A binder for this site has to cover greasy helical surfaces while also accommodating the hydroxyls, backbone groups and charges scattered among them. The target was an anti-sigma factor antagonist from an unclassified Prevotella, possibly a single domain of it, and the binder was a nanobody.

Target sequence: MDFEVYQIGEQLDSFNSQEVQDGIKAIMDKGSNVVIDMTACDYISSTGLRVLLYSKKVTAAKGLNLYLVGVRDKVKDVMEVTGFNTFFESFSTMEECMEKVKE

Starting nanobody: QVQLVESGGGSVQAGGSLRLSCAASGVTLSKYFIGWFRQAPGKQREFVAAILPTNGYKYYADSVKGRFTITRDNAKNTMYLQMDSLKPEDTAVYYCNAERIINDYSVEVYWGQGTQVTVSS

Modelled complex:
């Protein structure tokens, strides 16, 4: 099962949301499933949440899967409080994600 | 016309306190992700604190946790940032921000013009 990893930097917000969205699109355009590595991400804004939701919708429309890895601390809390975590399959580590994807 | 207006900036010595205000018009702040960001000279704009629209959940950057307190007064449609135990590294222009997802393709994003905070050692 083919997938590619897109790594989010220290934050995902209105200043980098277009760059992130374009990077994820490039993966989908190759026909690969998407793993978004959020291990380094300490902050997500409403704009960033929209990018994740949009990417999930587009991958599903293409028959691809999108997974999150390493959602933690403040970002994990924000996603849980807003209910955004319910839209995504999320794994604590890349290793757990790779095992699930191979099933 | 949406307008966010910060006030309360100024100069203080290290260890001091300031309270920033962000008065909003044209939007109802309780419906938005609202927060404070700051930008020091030569650095990228960084997150400071935020309040979510759903249940008023608050969260803070690690660098200010325990020293800064964000609050919202819905009756006055105003957000505040109480800054205690200020350090020289808190010197920056502070911006208030309001954001809301409209749909899969668009968000509302509003910024104030900023207020300067200077902390002398």

All structures and outcomes here came from computation, and none was measured in an experiment. Residues are numbered sequentially along each chain, not by an antibody scheme. Each variant was built on the current lead, initially the starting nanobody, and compared with it.

## Position 107

The first swap was V to T at position 107 in CDR3, where valine lay against target T47 and R50. The variant was predicted to bind worse and was dropped. It could not be placed reliably on the target; perhaps a hydroxyl suited this spot less well than a methyl group.

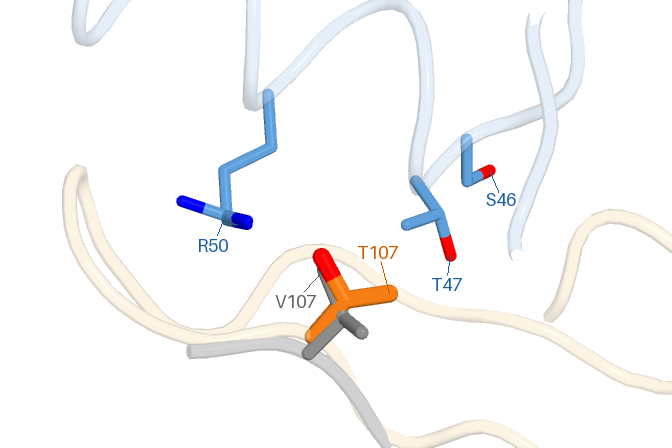
V to T at position 107 beside target S46, T47 and R50, with the old side chain gray, the new one orange and target residues blue. These views use one predicted model apiece and draw its polar contacts as dashes; the text goes by what most predictions agree on, which may be fewer bonds.

## Position 52

In CDR2, L52 rested on target V78 and V81. With L to M at position 52, predicted binding was weaker, so leucine stayed. The binding mode became uncertain. Branched leucine may have fitted the valines better than flexible methionine.

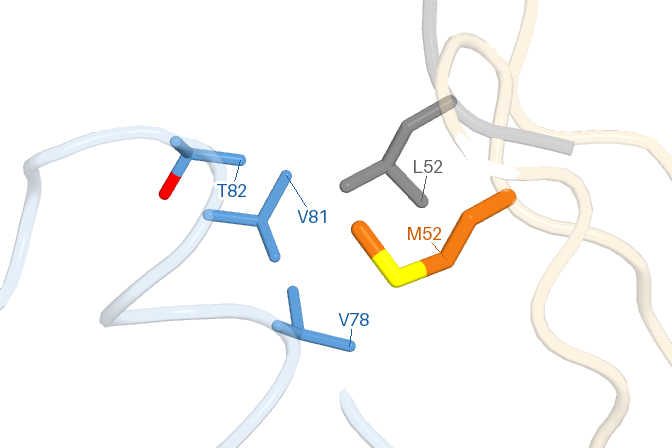
L to M at position 52, with target V78, V81 and T82.

## Position 33

F to E at position 33 replaced a CDR1 ring that touched target S46 and L49. Predicted binding was much stronger, and this variant became the current lead. The glutamate hydrogen-bonded to target Y43 and to both the side chain and backbone of S46, while binder Y105 gained a hydrogen bond to target K57. The carboxylate probably satisfied donors that a phenyl ring could only cover.

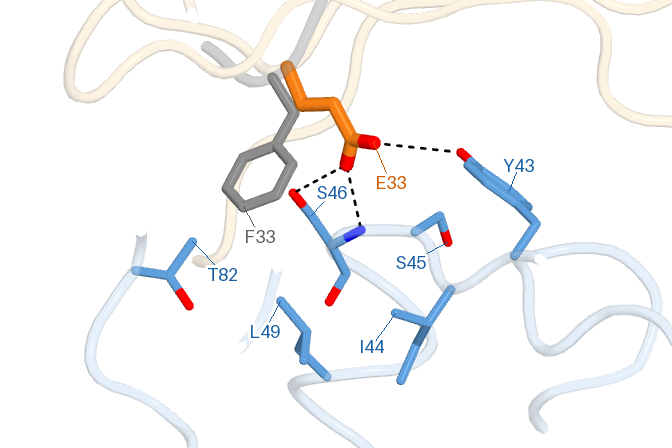
F to E at position 33, with target Y43, S45, S46 and L49.

## Position 54

T to G at position 54 removed a CDR2 side chain that only grazed target V81. Predicted binding was essentially unchanged, and the lead was kept. Glycine made no lasting contact, suggesting that threonine had contributed little.

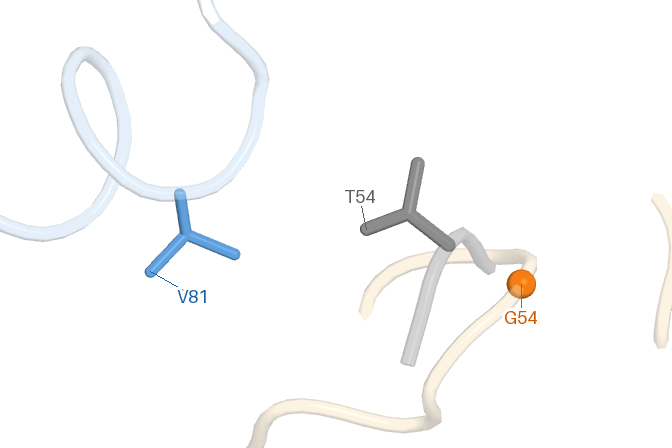
T to G at position 54, with target V81.

## Positions 33 and 59

E to L at position 33 came with Y to N at position 59. The glutamate had bonded to target Y43 and S46; the CDR2 tyrosine had lain against target Y43, K74 and V78 and hydrogen-bonded to the I44 backbone. The pair was predicted to weaken binding greatly and was discarded. No dependable complex emerged. Losing the carboxylate, the tyrosine's packing or both could have been responsible.

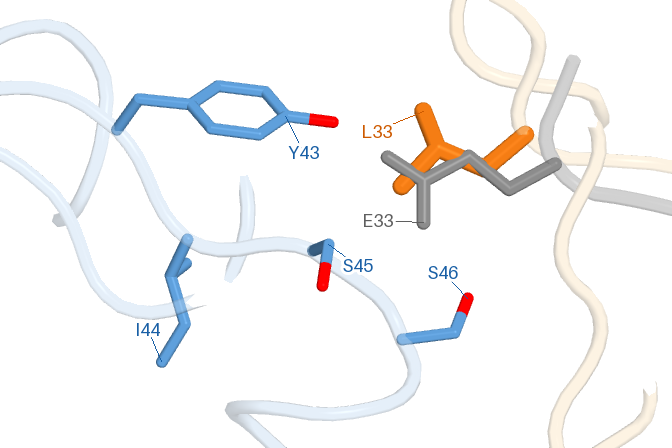
E to L at position 33, with target Y43, I44, S45 and S46.

## Positions 103 and 109

In CDR3, N to Y at position 103 accompanied V to Q at position 109. The asparagine had brushed target R50, and the valine had touched target S14. This variant was predicted to bind far worse and was set aside. Its placement was uncertain, and the modest original contacts did not explain so large a loss.

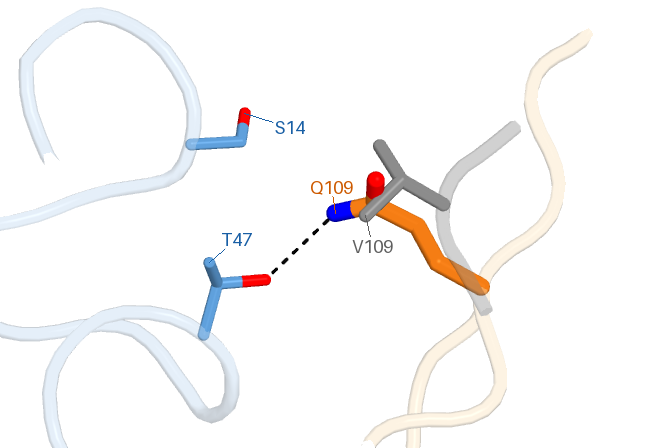
V to Q at position 109, with target S14 and T47.

## Position 59

Y to F at position 59 removed just the hydroxyl from the tyrosine that met target Y43, I44, K74 and V78. Predicted binding was much weaker, so the lead stood. Phenylalanine kept only the V78 contact. The cost may have come from the ring losing its seat against Y43, and not simply from the missing hydrogen bond.

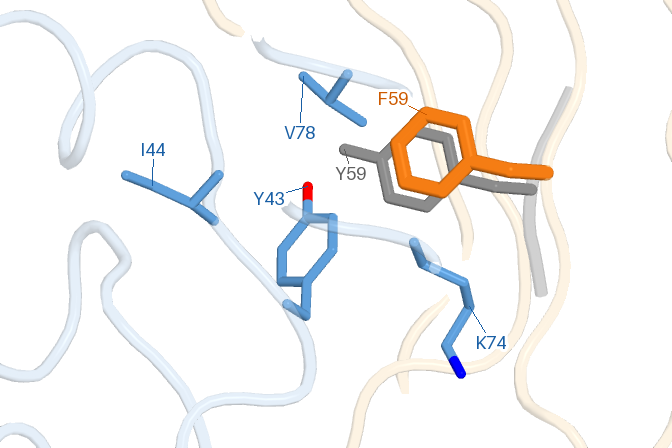
Y to F at position 59, with target Y43, I44, K74 and V78.

## Positions 55 and 59

N to Y at position 55, a CDR2 residue skimming target V81, was combined with Y to H at position 59, again replacing the tyrosine beside target Y43, I44, K74 and V78. Predicted binding stayed about level, and neither swap was adopted. Y55 still only skimmed V81, while H59 touched Y43 and V78. Binder T54 gained packing on V81, and binder Y57 lost its packing on target D77. The I44 hydrogen bond thus appeared dispensable, at least in this combination.

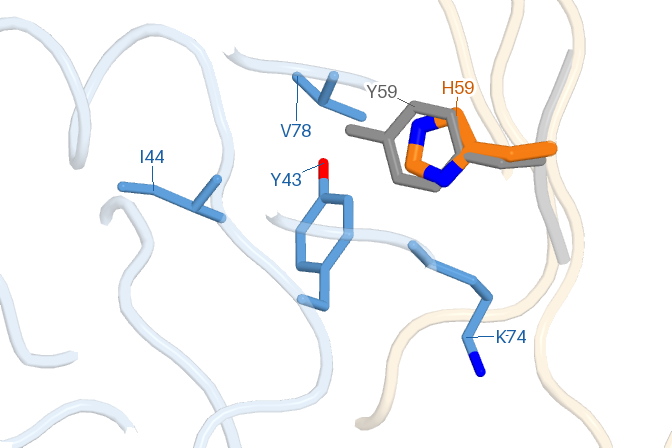
Y to H at position 59, with target Y43, I44, K74 and V78.

## Position 103

N to H at position 103 changed only the asparagine that brushed target R50. The swap was predicted to weaken binding sharply and was not kept. The model gave no trustworthy arrangement, and contacts offered no explanation. Since both variants with a ring here fared badly, asparagine may have supported the shape of CDR3.

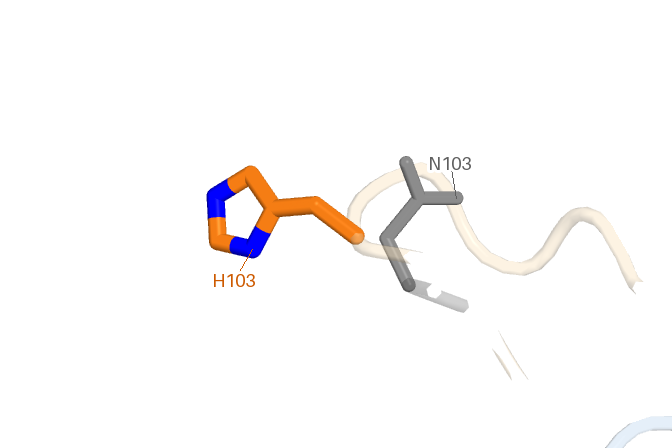
N to H at position 103, with no target residue near enough to be drawn.

## Position 105

Y to E at position 105 replaced a CDR3 tyrosine that leaned on target Y54 and K57 and hydrogen-bonded to the lysine. The variant was predicted to bind better and took over as the current lead. Glutamate still touched Y54 and formed a salt bridge with K57, so charge pairing was the likely benefit.

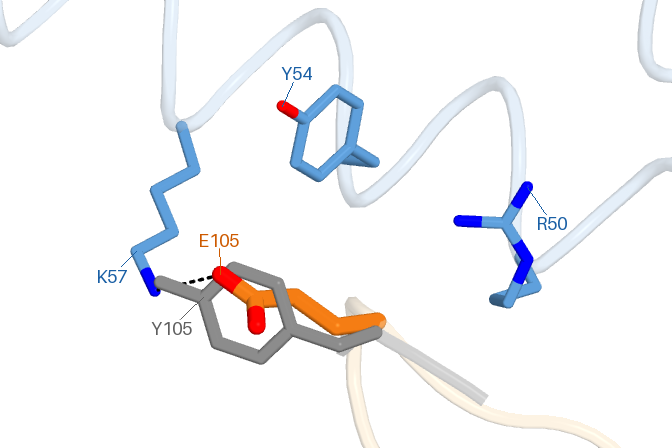
Y to E at position 105, with target R50, Y54 and K57.

## Positions 104 and 109

D to W at position 104 came with V to L at position 109. The CDR3 aspartate had touched target L53, formed a salt bridge with K57 and bonded through its backbone to R50; the valine had touched target S14. Predicted binding was stronger, and both swaps were carried forward.

Tryptophan kept the backbone bond and spread over L53, Y54 and K57, while leucine stayed on S14. Binder Y59 picked up the I44 backbone bond, but binder E105 lost its Y54 contact and its salt bridge. Broader packing may have outweighed the lost charge pairs, although neither swap was tested alone.

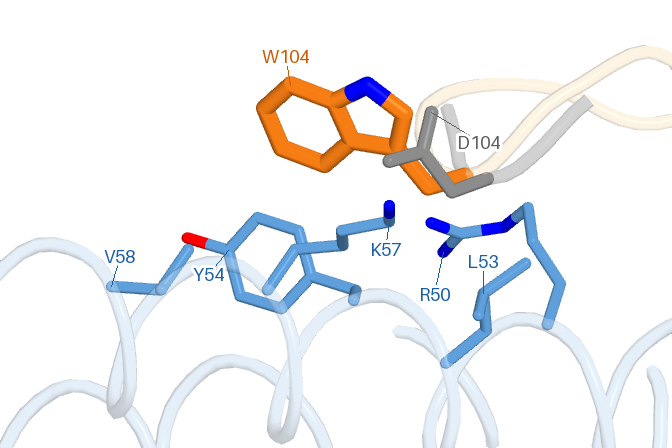
D to W at position 104, with target R50, L53, Y54, K57 and V58.

## Positions 54 and 59

T to V at position 54 was paired with Y to L at position 59. The threonine now had no persistent contact, and the tyrosine touched target Y43 and V78 and bonded to the I44 backbone. Together they were predicted to strengthen binding, giving a new lead.

V54 settled on target V81, which binder L52 stopped touching, and L59 met Y43, K74 and V78 without the backbone bond. Binder E33 gained a hydrogen bond to Y43 and contact with target S45, and framework F37 reached target F15. Better nonpolar fit was a plausible cause, but the credit could not be divided.

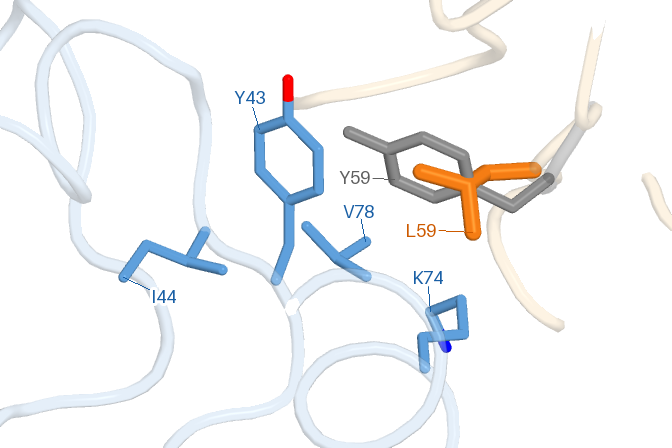
Y to L at position 59, with target Y43, I44, K74 and V78.

## Position 107 again

V to W at position 107 enlarged the residue lying against target T47 and R50. Predicted binding was far weaker, and valine remained. Tryptophan touched the same residues, but binder E99 lost its packing on target S46. The bulky ring may have disturbed the neighboring polar contacts.

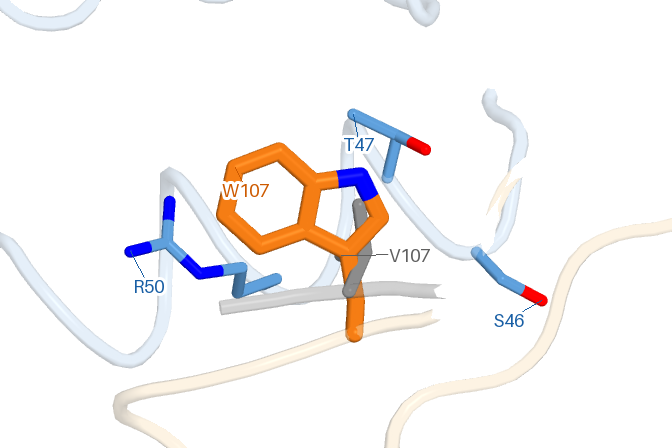
V to W at position 107, with target S46, T47 and R50.

## Positions 52 and 99

L to M at position 52, which touched target V78, was joined by E to Y at position 99. That CDR3 glutamate had hydrogen-bonded to the side chains of target S45 and T47 and the backbone of S46 and T47. The variant was predicted to bind much worse and was dropped. No reliable pose was found. Methionine had already been unfavorable alone, and tyrosine probably could not reproduce the carboxylate's network.

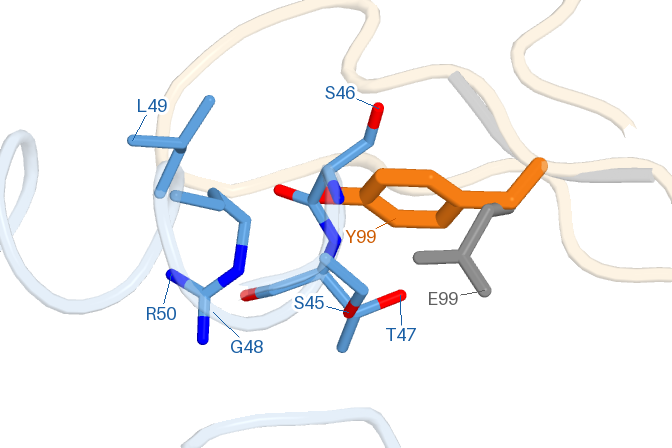
E to Y at position 99, laid onto the earlier design's pose, with target S45, S46, T47 and R50.

## Position 57

In CDR2, Y57 hydrogen-bonded to target D77 and lay against D77 and V81. Y to H at position 57 left predicted binding about the same, so the lead was retained. Histidine touched only V81, suggesting that the D77 contacts added little.

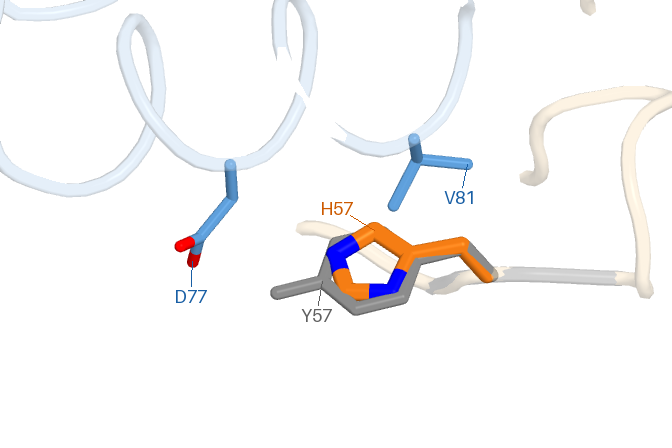
Y to H at position 57, with target D77 and V81.

## Positions 59 and 104

L to Y at position 59 came with W to F at position 104. Leucine had touched target Y43, K74 and V78; tryptophan had covered target L53, Y54 and K57 and bonded through its backbone to R50. The pair was predicted to weaken binding and was not adopted.

Tyrosine recovered the I44 bond but missed K74, and phenylalanine no longer reached Y54, which binder E105 touched instead. Binder E33, F37 and E99 lost packing on target S45, F15 and S46, respectively. Either swap could have loosened the fit.

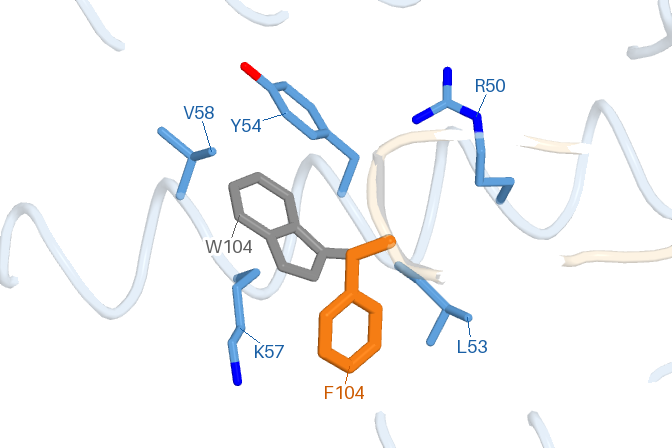
W to F at position 104, with target R50, L53, Y54, K57 and V58.

## Positions 59 and 104 again

L to K at position 59 and W to R at position 104 replaced the same residues, which lay against target Y43, K74 and V78 and target L53, Y54 and K57, respectively. Predicted binding was much weaker, and the lead was unchanged. The complex could not be modelled with confidence. Positive charges near target K74, R50 and K57 may have been repelled, though the two swaps were not separated.

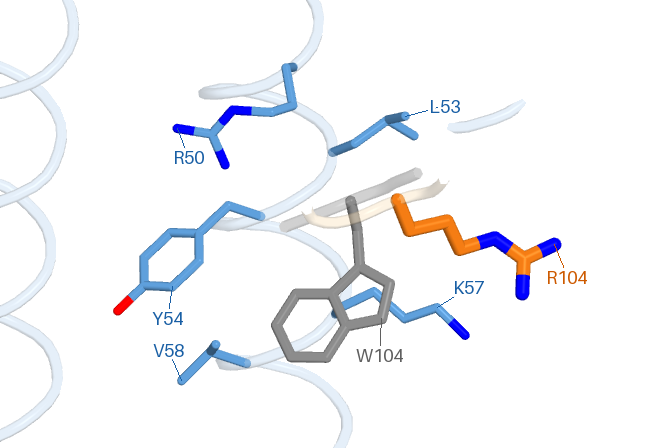
W to R at position 104, laid onto the earlier design's pose, with target R50, L53, Y54, K57 and V58.

## What the target wants

The best design carried E33, V54, L59, W104, E105 and L109. It was predicted to bind far better than the starting nanobody, with a confidently modelled interface.

Final sequence: QVQLVESGGGSVQAGGSLRLSCAASGVTLSKYEIGWFRQAPGKQREFVAAILPVNGYKLYADSVKGRFTITRDNAKNTMYLQMDSLKPEDTAVYYCNAERIINWESVELYWGQGTQVTVSS

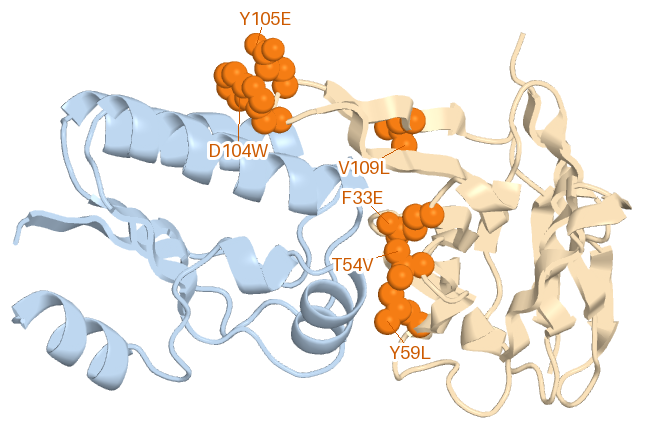
The whole final complex, with the target pale blue, the binder pale orange and side chains that differ from the start as orange spheres.

The predictions favored a polar center, with binder carboxylates at 33 and 99 accepting hydrogen bonds from target Y43 and S45 through T47. Around it they favored nonpolar packing: binder L52 and L59 on target V78, V54 on V81, I101 against L49, L53 and F84, and W104 across L53, Y54 and K57. The choices at 54, 59, 104 and 109 were supported only in pairs. Glutamate at 105 helped when introduced, although its salt bridge did not persist. Framework F37, R45, F47 and W111 covered target F15 and Y43, and D62 paired with target K74, but these positions were never varied.

The predictions also favored keeping asparagine at 103 and a small nonpolar residue at 107, while 57 tolerated histidine. They argued against methionine at 52, phenylalanine at 59, rings at 103, the combination of positive charges at 59 and 104, and variants that gave up either central glutamate.